Client: The target is a protein from Anaerovorax sp. IOR16 containing a transcriptional coactivator p15 (PC4) C-terminal domain.

Its sequence, possibly a single domain: MSGREREKDRDREITFEVEEHLGIIGTSPTGWKKELNMVAWNGTPAKYDIRDWDEDHSHMSRGVTMNKDEVKSLSEILNGLQLQ

The starting antibody Fv: VH: QVQLVQSGAEVKKPGASVKVSCKASGYTDDSGPVSWVRQAPGQGIEWMGWINEEIDRTNYAQKVQGRVTMTTDRSTSTAYMDLRSLRSDDTAVYYCARRFSVYDYSSGRGRYLQVWGQGTTVTVSS VL: DVVMTQSPLSLPVTLGQPASISCRSSQSLVNRYGQTKFNWFQQRPGQSPRRLIYKVSNRDSGVPDRFSGSGSGTDFTLKISRVEAEDVGFYYCMQDLDGPYTFGGGTKVEIK

Modelled complex:
């Protein structure tokens, strides 16, 4: 199978494992929750993952993954903003 | 080839402590949880806890809560399990285990492999 | 604690024939994400445990395809389609939904 076909096959067979639920960042008016989790995608190591999940977790939005160093940098940036 | 190599057998008296090491050898870029279990002679498998350095958390079985400390040293790729106030019913083989991601060239996808240490026999007798 | 009940406790098998082991949990093993946190392990005589199956039906890397897992909720099955001599040993089910994580009591597989 060619490299591009393998990538398409991976996308069509998306798998994931939520290793840890870390918390809820916010809730939309429609009841979707923006969550921070540790998620392992497609046989890869788990990373920090931010995305929306519907109320029964049967659907998810697109999201962002970060490693631990990126999360630490994000924490410093957010603390520097001094949000009220 | 990834391996988990544990420290050697220990003989201890009741009330003592034991610290078992678990070193990853071979290539590994994974930072997932390290789990610890034990198996008493002729018995099944009992979970003791895990440590996850990616989130800086530990989770201990209630039976050993307060007597166990699990730590890691990323610079040496080594996990440690320290069990204190030993009793005779702590006599067991202690195992560490960790999941790794491996690439499967035949499928073109990542897959998981759970690797186990060889076991460390701890004997607690007066 | 979640109780994991295996049957049979002893399973004599004939080389080349199929074998089946059952496990039942005292509660559902499905997490909030719809994932079932259920695993099968093998322990050959004198060896460390080895994971065969995670999340009900996913084989760990290097596990032969004669091993398959199935089930849902609270009832699970491990099948060996054609038993080989190397399959002798103990088999354990395990839940990793809630701590403490718990194992079944084991099933001894031996050649008759």
């Amino acid at each position: 199978m060619s490299g591009r076909e393998r990538e398409k096959d991976r996308d069509r067979e998306i798998t994931f494992e939520v290793e840890e639920h870390l918390g809820i960042i916010g809730t939309s008016p429609t009841g979707w929750k923006k969550e921070l989790n540790m998620v392992a995608w497609n046989g890869t190591p788990a990373k920090y993952d931010i995305r929306d999940w519907d109320e029964d977790h049967s659907h998810m939005s697109r999201g962002v993954t970060m490693n631990k160093d990126e999360v630490k940098s994000l924490s410093e940036i957010l603390n520097g903003l001094q949000l009220q | 080839q990834v391996q988990l190599v544990q420290s050697g057998a220990e003989v201890k008296k009741p009330g003592a402590s034991v610290k078992v090491s678990c070193k990853a050898s071979g290539y590994t870029d994974d930072s997932g949880p390290v789990s610890w279990v034990r198996q008493a002679p002729g018995q099944g498998i009992e979970w003791m806890g895990w440590i996850n350095e990616e989130i800086d958390r530990t989770n201990y079985a209630q039976k050993v809560q307060g007597r166990v400390t699990m730590t890691t040293d990323r610079s040496t790729s080594t996990a440690y399990m320290d069990l204190r106030s030993l009793r005779s019913d702590d006599t067991a083989v202690y195992y560490c285990a960790r999941r790794f991601s491996v690439y499967d060239y035949s499928s073109g996808r990542g897959r998981y492999l759970q690797v186990w240490g060889q076991g460390t026999t701890v004997t607690v007798s007066s | 604690d979640v109780v994991m009940t295996q049957s049979p406790l002893s399973l004599p098998v004939t080389l080349g024939q199929p074998a089946s082991i059952s496990c039942r949990s005292s509660q559902s093993l499905v997490n909030r994400y719809g994932q079932t946190k259920f695993n099968w392990f093998q322990q050959r005589p004198g060896q460390s445990p080895r994971r065969l199956i995670y999340k009900v039906s996913n084989r760990d890397s290097g596990v032969p395809d004669r091993f398959s897992g199935s089930g849902s909720g609270t009832d699970f099955t491990l099948k060996i389609s054609r038993v080989e001599a190397e399959d002798v040993g103990f088999y354990y089910c395990m839940q990793d939904l809630d701590g403490p994580y718990t194992f079944g009591g084991g099933t001894k597989v031996e050649i008759k």

What is the site like?

Consultant: It centres on strands bearing several glutamates and some hydrophobic residues, with contributions from loops and a helix. Every structure and binding effect here comes from computation rather than experiment. H: and L: mark the antibody's heavy and light chains, numbered sequentially along each; target residues have no prefix. Each round is compared with the template, the best design so far.

Client: What does H:I55T do in the first round?

Consultant: Computed binding goes down. In CDR-H2, H:I55 rests against E20, L22, M38 and Y48, while threonine keeps only M38. A smaller, polar side chain probably suits this largely hydrophobic patch less well, even though H:N52 gains a hydrogen bond to E19 and H:R57 a salt bridge to E20.

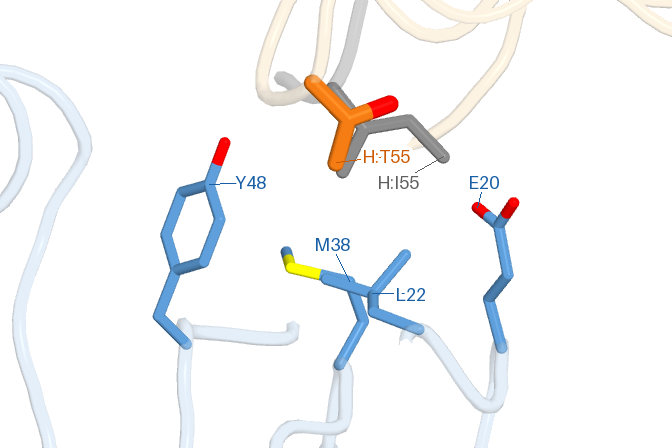
H:I55T, with the old side chain gray, the new one orange, and target residues E20, L22, M38 and Y48 blue. Only one of the repeated predictions is pictured each time, with dashes for its possible hydrogen bonds; the text follows the consensus of the predictions, so the two can differ.

Client: And H:I55V + H:R57H?

Consultant: The pair scores below the template. Valine keeps L22, M38 and Y48 but misses E20, as H:W50 now does. The histidine hydrogen-bonds to E20, where arginine only grazed L22, and H:N52 bonds to E19. Looser packing may outweigh those gains, but neither change is isolated.

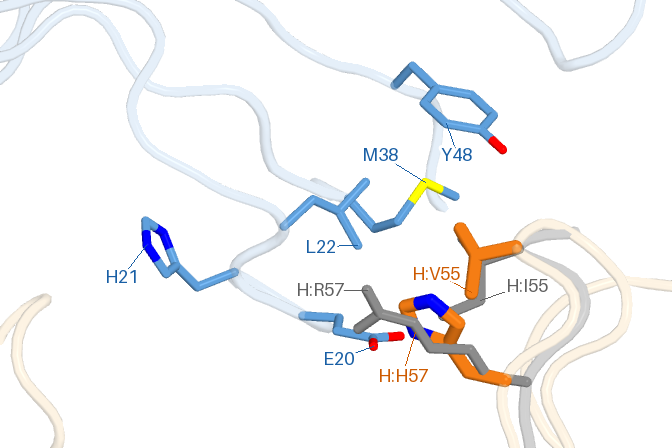
H:I55V + H:R57H with target residues E20, L22, M38 and Y48.

Client: What about L:Y33H?

Consultant: It underperforms in silico. This CDR-L1 tyrosine lies against V18, W53 and H57 and hydrogen-bonds to H21, E35 and N37. Histidine preserves the packing but bonds only to E35, probably because it lacks the reach of tyrosine's hydroxyl.

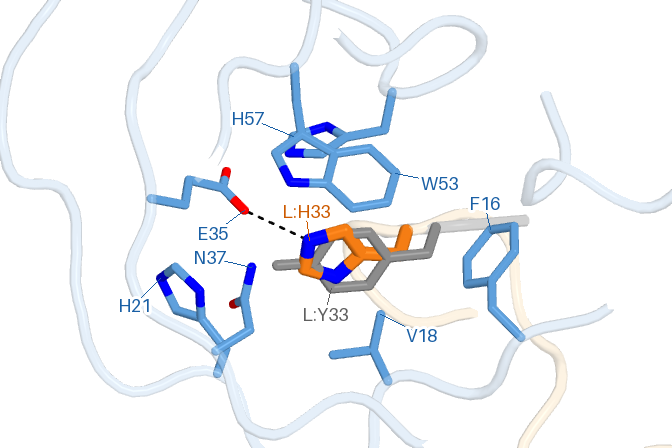
L:Y33H among target residues V18, H21, E35, N37, W53 and H57.

Client: How does H:D30M + H:Y112D fare?

Consultant: It is predicted to bind more weakly. In CDR-H1, methionine loses the aspartate's contact with P45. In CDR-H3, H:Y112 had touched G43 and bonded to the T44 backbone; aspartate instead puts negative charge near E17. Repulsion is plausible, though either change could contribute.

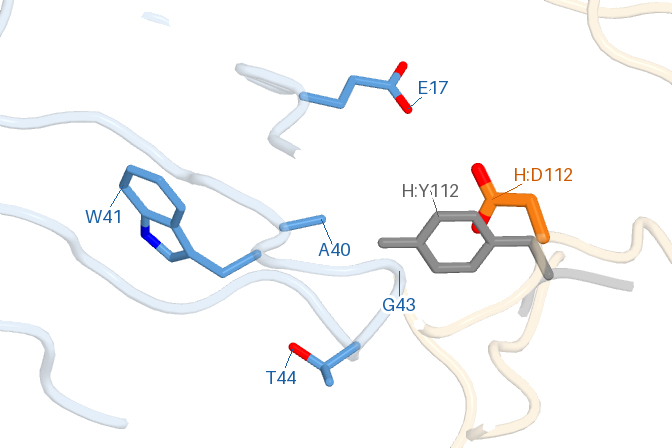
H:Y112D with target residues E17, G43 and T44.

Client: What happens with L:Y33A?

Consultant: Computed binding goes down sharply. Alanine touches only V18, giving up W53, H57 and all the tyrosine's hydrogen bonds. L:R32 trades its bond to H21 for a salt bridge with E35, while L:Q35 and L:K55 lose contacts with F16. The tyrosine seems to help position its neighbours too.

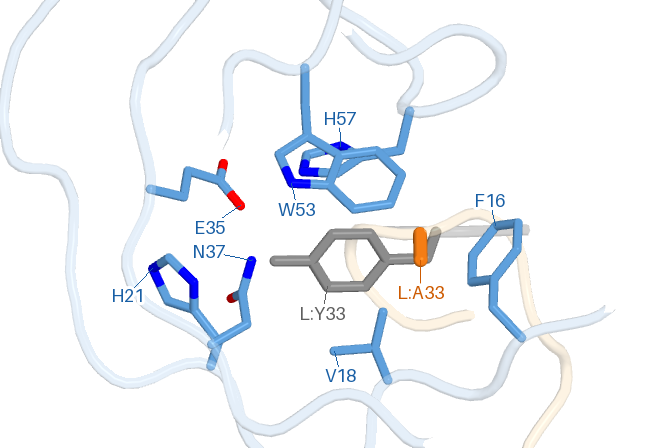
L:Y33A among target residues F16, V18, H21, E35, W53 and H57.

Client: And H:D30G?

Consultant: This outperforms the template in silico and is carried forward. Aspartate leaned on P45, whereas glycine scarcely reaches it, so contacts do not explain the gain. Extra backbone freedom, or less negative charge near an acidic target, might help.

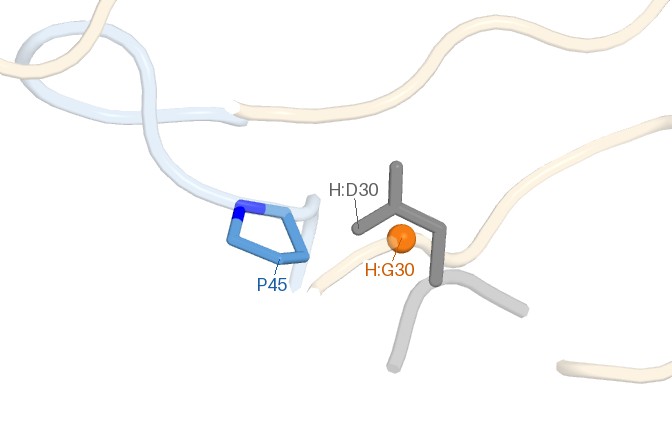
H:D30G beside target residue P45.

Client: What does H:R109Y do?

Consultant: Computed binding is about level, so the template stays. Both residues hydrogen-bond from CDR-H3 to the E13 backbone. Tyrosine adds packing against E13 and N42, and H:G110 gains a backbone bond with N42, yet these extra contacts bring no clear benefit.

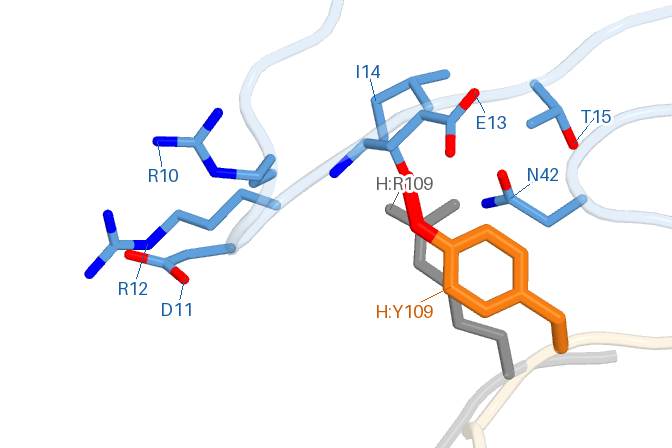
H:R109Y with target residues R10 through T15 and N42.

Client: How about H:R111D + L:Y33I?

Consultant: That design is far less likely to bind, by the model. It has no reliable placement on the target, so new contacts cannot be read. H:R111 only skimmed E7 and G43, making loss of the tyrosine's ring and hydroxyl the likelier cause, though the charge reversal may matter too.

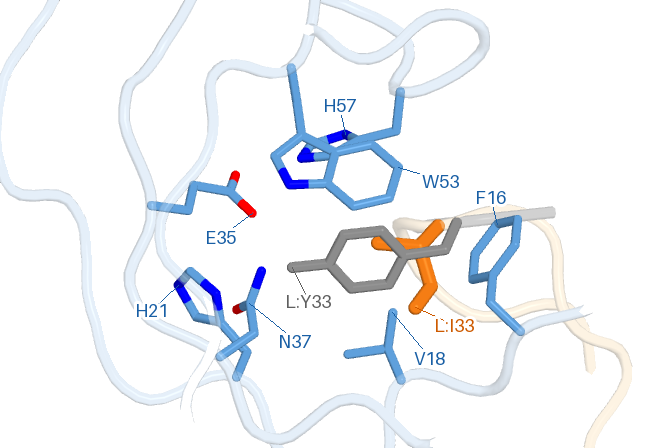
L:Y33I laid onto the earlier design's pose, with target residues V18, H21, E35, N37, W53 and H57.

Client: What comes of H:P33K?

Consultant: It scores about the same as the template and is not kept. The CDR-H1 proline hardly meets E19; lysine lies against it and forms a salt bridge with E20. The cost of desolvating and ordering a flexible lysine may cancel the attraction.

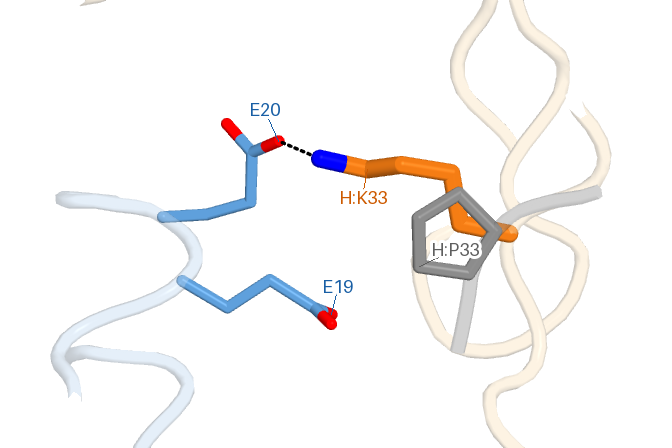
H:P33K beside target residues E19 and E20.

Client: And H:P33K + L:N31D?

Consultant: Computed binding goes up, and both changes enter the template. Lysine again pairs with E20. In CDR-L1, L:N31 brushed V18, while aspartate has no lasting contact. L:Q35 gains packing against V18 but loses its bond to F16, and L:K37 loses its salt bridge with E17. Since lysine alone was neutral, L:N31D appears to make the difference, by itself or in combination; the contacts do not show why.

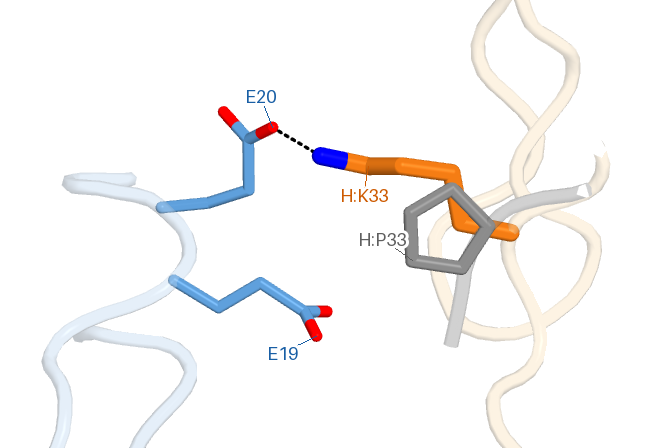
H:P33K with target residues E19 and E20.

Client: What about L:Y33T?

Consultant: It scores far below the template. Threonine retains V18 and H57 but loses W53 and the bonds to H21, E35 and N37. Its hydroxyl presumably sits too close to the backbone to substitute for tyrosine's, and new bonds from L:R32 to E35 and H57 do not compensate.

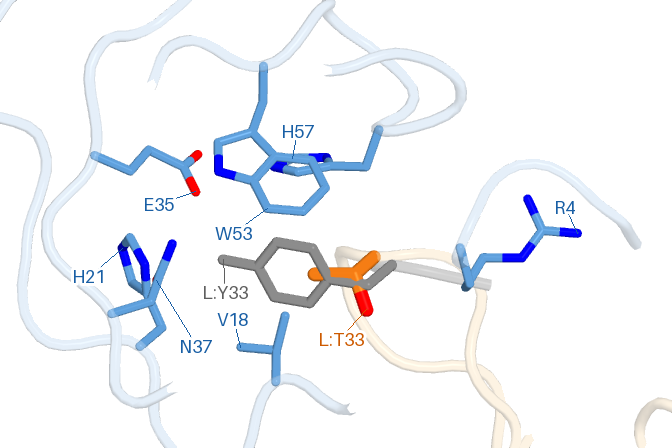
L:Y33T among target residues V18, H21, E35, N37, W53 and H57.

Client: How does L:R32I fare?

Consultant: Predicted binding hardly moves, and the template stands. Arginine touched H21 and H57 and hydrogen-bonded to H21; isoleucine keeps only H57, while H:D29 picks up P45. The arginine's hold on H21 looks dispensable.

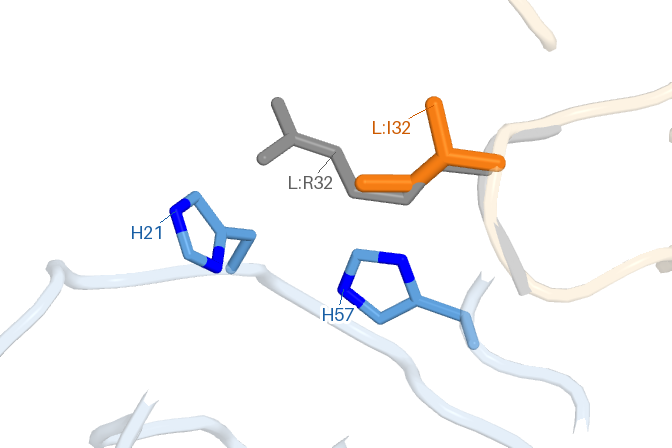
L:R32I beside target residues H21 and H57.

Client: And H:Y112F?

Consultant: It roughly ties in silico, so tyrosine stays. Phenylalanine loses the bond to the T44 backbone but keeps G43 and adds A40. Elsewhere, H:S31 bonds to E19 and L:K55 pairs with E17. The ring may matter more here than the hydroxyl.

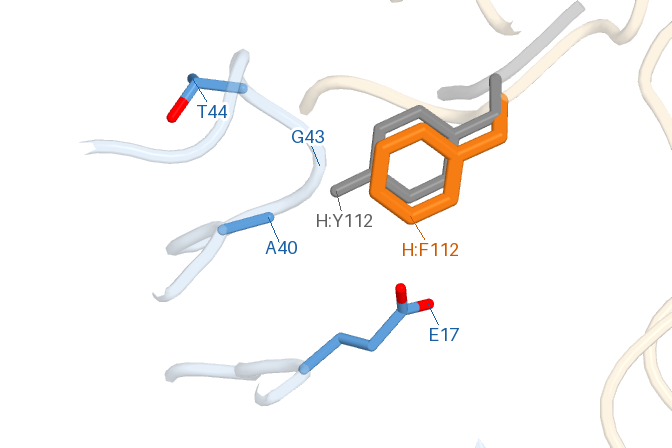
H:Y112F with target residues E17, A40, G43 and T44.

Client: What happens with H:I55P + H:R99E?

Consultant: By the model, it is much less likely to bind, and no dependable complex emerges. In CDR-H3, H:R99 formed salt bridges with E17 and E19, which glutamate would probably repel. Proline could distort CDR-H2 and forfeit the isoleucine's hydrophobic patch. The two effects cannot be separated.

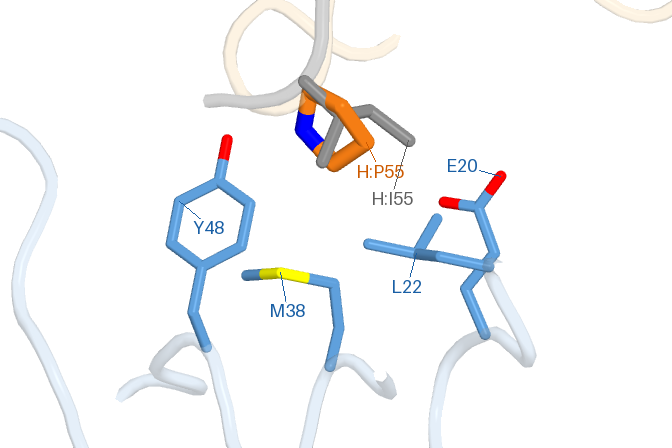
H:I55P with target residues E20, L22, M38 and Y48.

Client: What does H:G110L do?

Consultant: It is predicted to bind more tightly and joins the template. Glycine made only glancing contact with N42 and G43; leucine settles against G43 and T44. H:D29 gains P45, while H:S101 stops packing against T44 and P45. A nonpolar side chain probably lets CDR-H3 cover this target loop better.

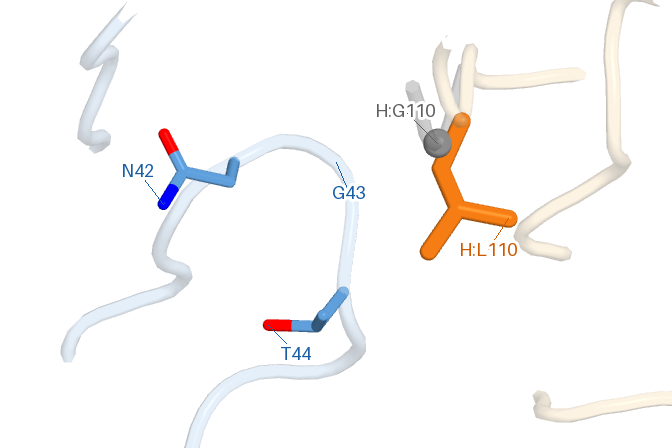
H:G110L beside target residues N42, G43 and T44.

Client: How about H:S31V?

Consultant: It underperforms heavily in silico. The CDR-H1 serine only grazed E19, and valine makes no stable contact, but H:D29 loses P45 and H:W50 loses E20. A branched, nonpolar residue may disturb the loop; the serine's own contact cannot explain so large a drop.

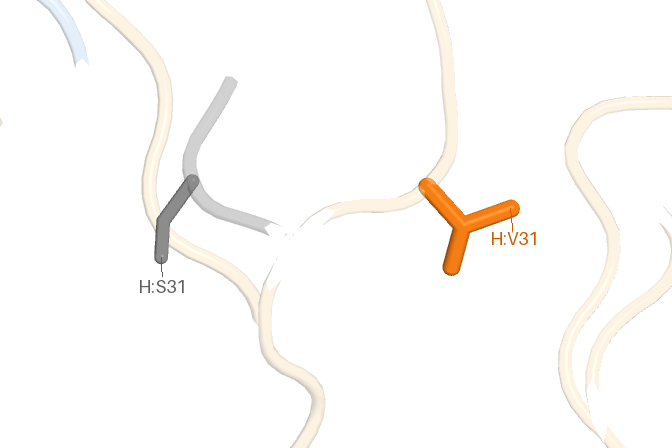
H:S31V, with the old binder laid onto the new pose and no target residue close enough to draw.

Client: And H:D56P + H:R109T?

Consultant: Computed binding goes down steeply. H:D56 loses its salt bridge with K68, H:R109 loses a faint touch on E13, and neither replacement holds a contact. The missing charge pair or proline's constraint on CDR-H2 seems the likelier cause, though neither change is tested alone.

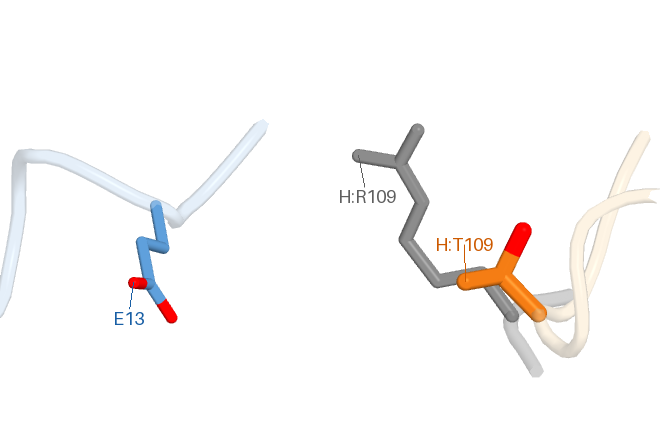
H:R109T beside target residue E13.

Client: Which design is best overall?

Consultant: The one carrying H:D30G + H:P33K + H:G110L + L:N31D. It scores far above the start, with a confidently predicted interface.

Its sequence: VH: QVQLVQSGAEVKKPGASVKVSCKASGYTDGSGKVSWVRQAPGQGIEWMGWINEEIDRTNYAQKVQGRVTMTTDRSTSTAYMDLRSLRSDDTAVYYCARRFSVYDYSSGRLRYLQVWGQGTTVTVSS VL: DVVMTQSPLSLPVTLGQPASISCRSSQSLVDRYGQTKFNWFQQRPGQSPRRLIYKVSNRDSGVPDRFSGSGSGTDFTLKISRVEAEDVGFYYCMQDLDGPYTFGGGTKVEIK

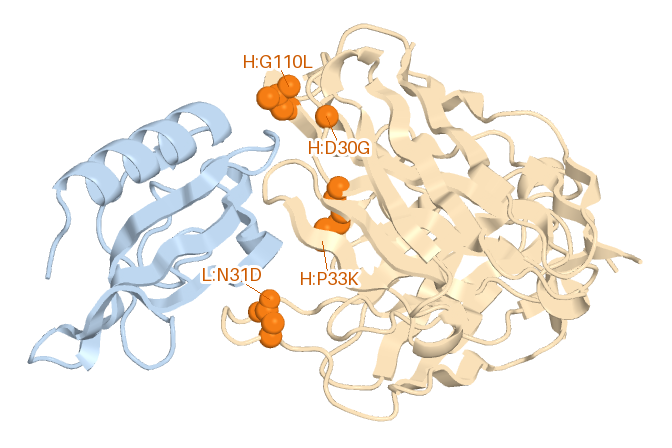
The final complex, with the target pale blue, the binder pale orange, and side chains that differ from the start as orange spheres.

Client: What does this target want from a binder?

Consultant: The predictions most clearly favor tyrosine at L:33, packing against V18, W53 and H57 while bonding to H21, E35 and N37. They favor isoleucine at H:55 for the patch around L22, M38 and Y48, and leucine at H:110 over the G43 loop, apparently alongside an aromatic ring at H:112. Complementary charges also seem preferred, with H:R99 facing E17 and E19 and H:D56 facing K68, though that evidence comes from paired changes.

They also favor glycine at H:30, serine at H:31, and H:K33 together with L:D31, for reasons direct contacts leave largely unexplained. H:109 and L:32 tolerate the single substitutions tried. The predictions argue against shrinking L:Y33 or H:I55, against valine at H:31 and, more tentatively, against proline in CDR-H2 or acidic side chains facing E17 and E19.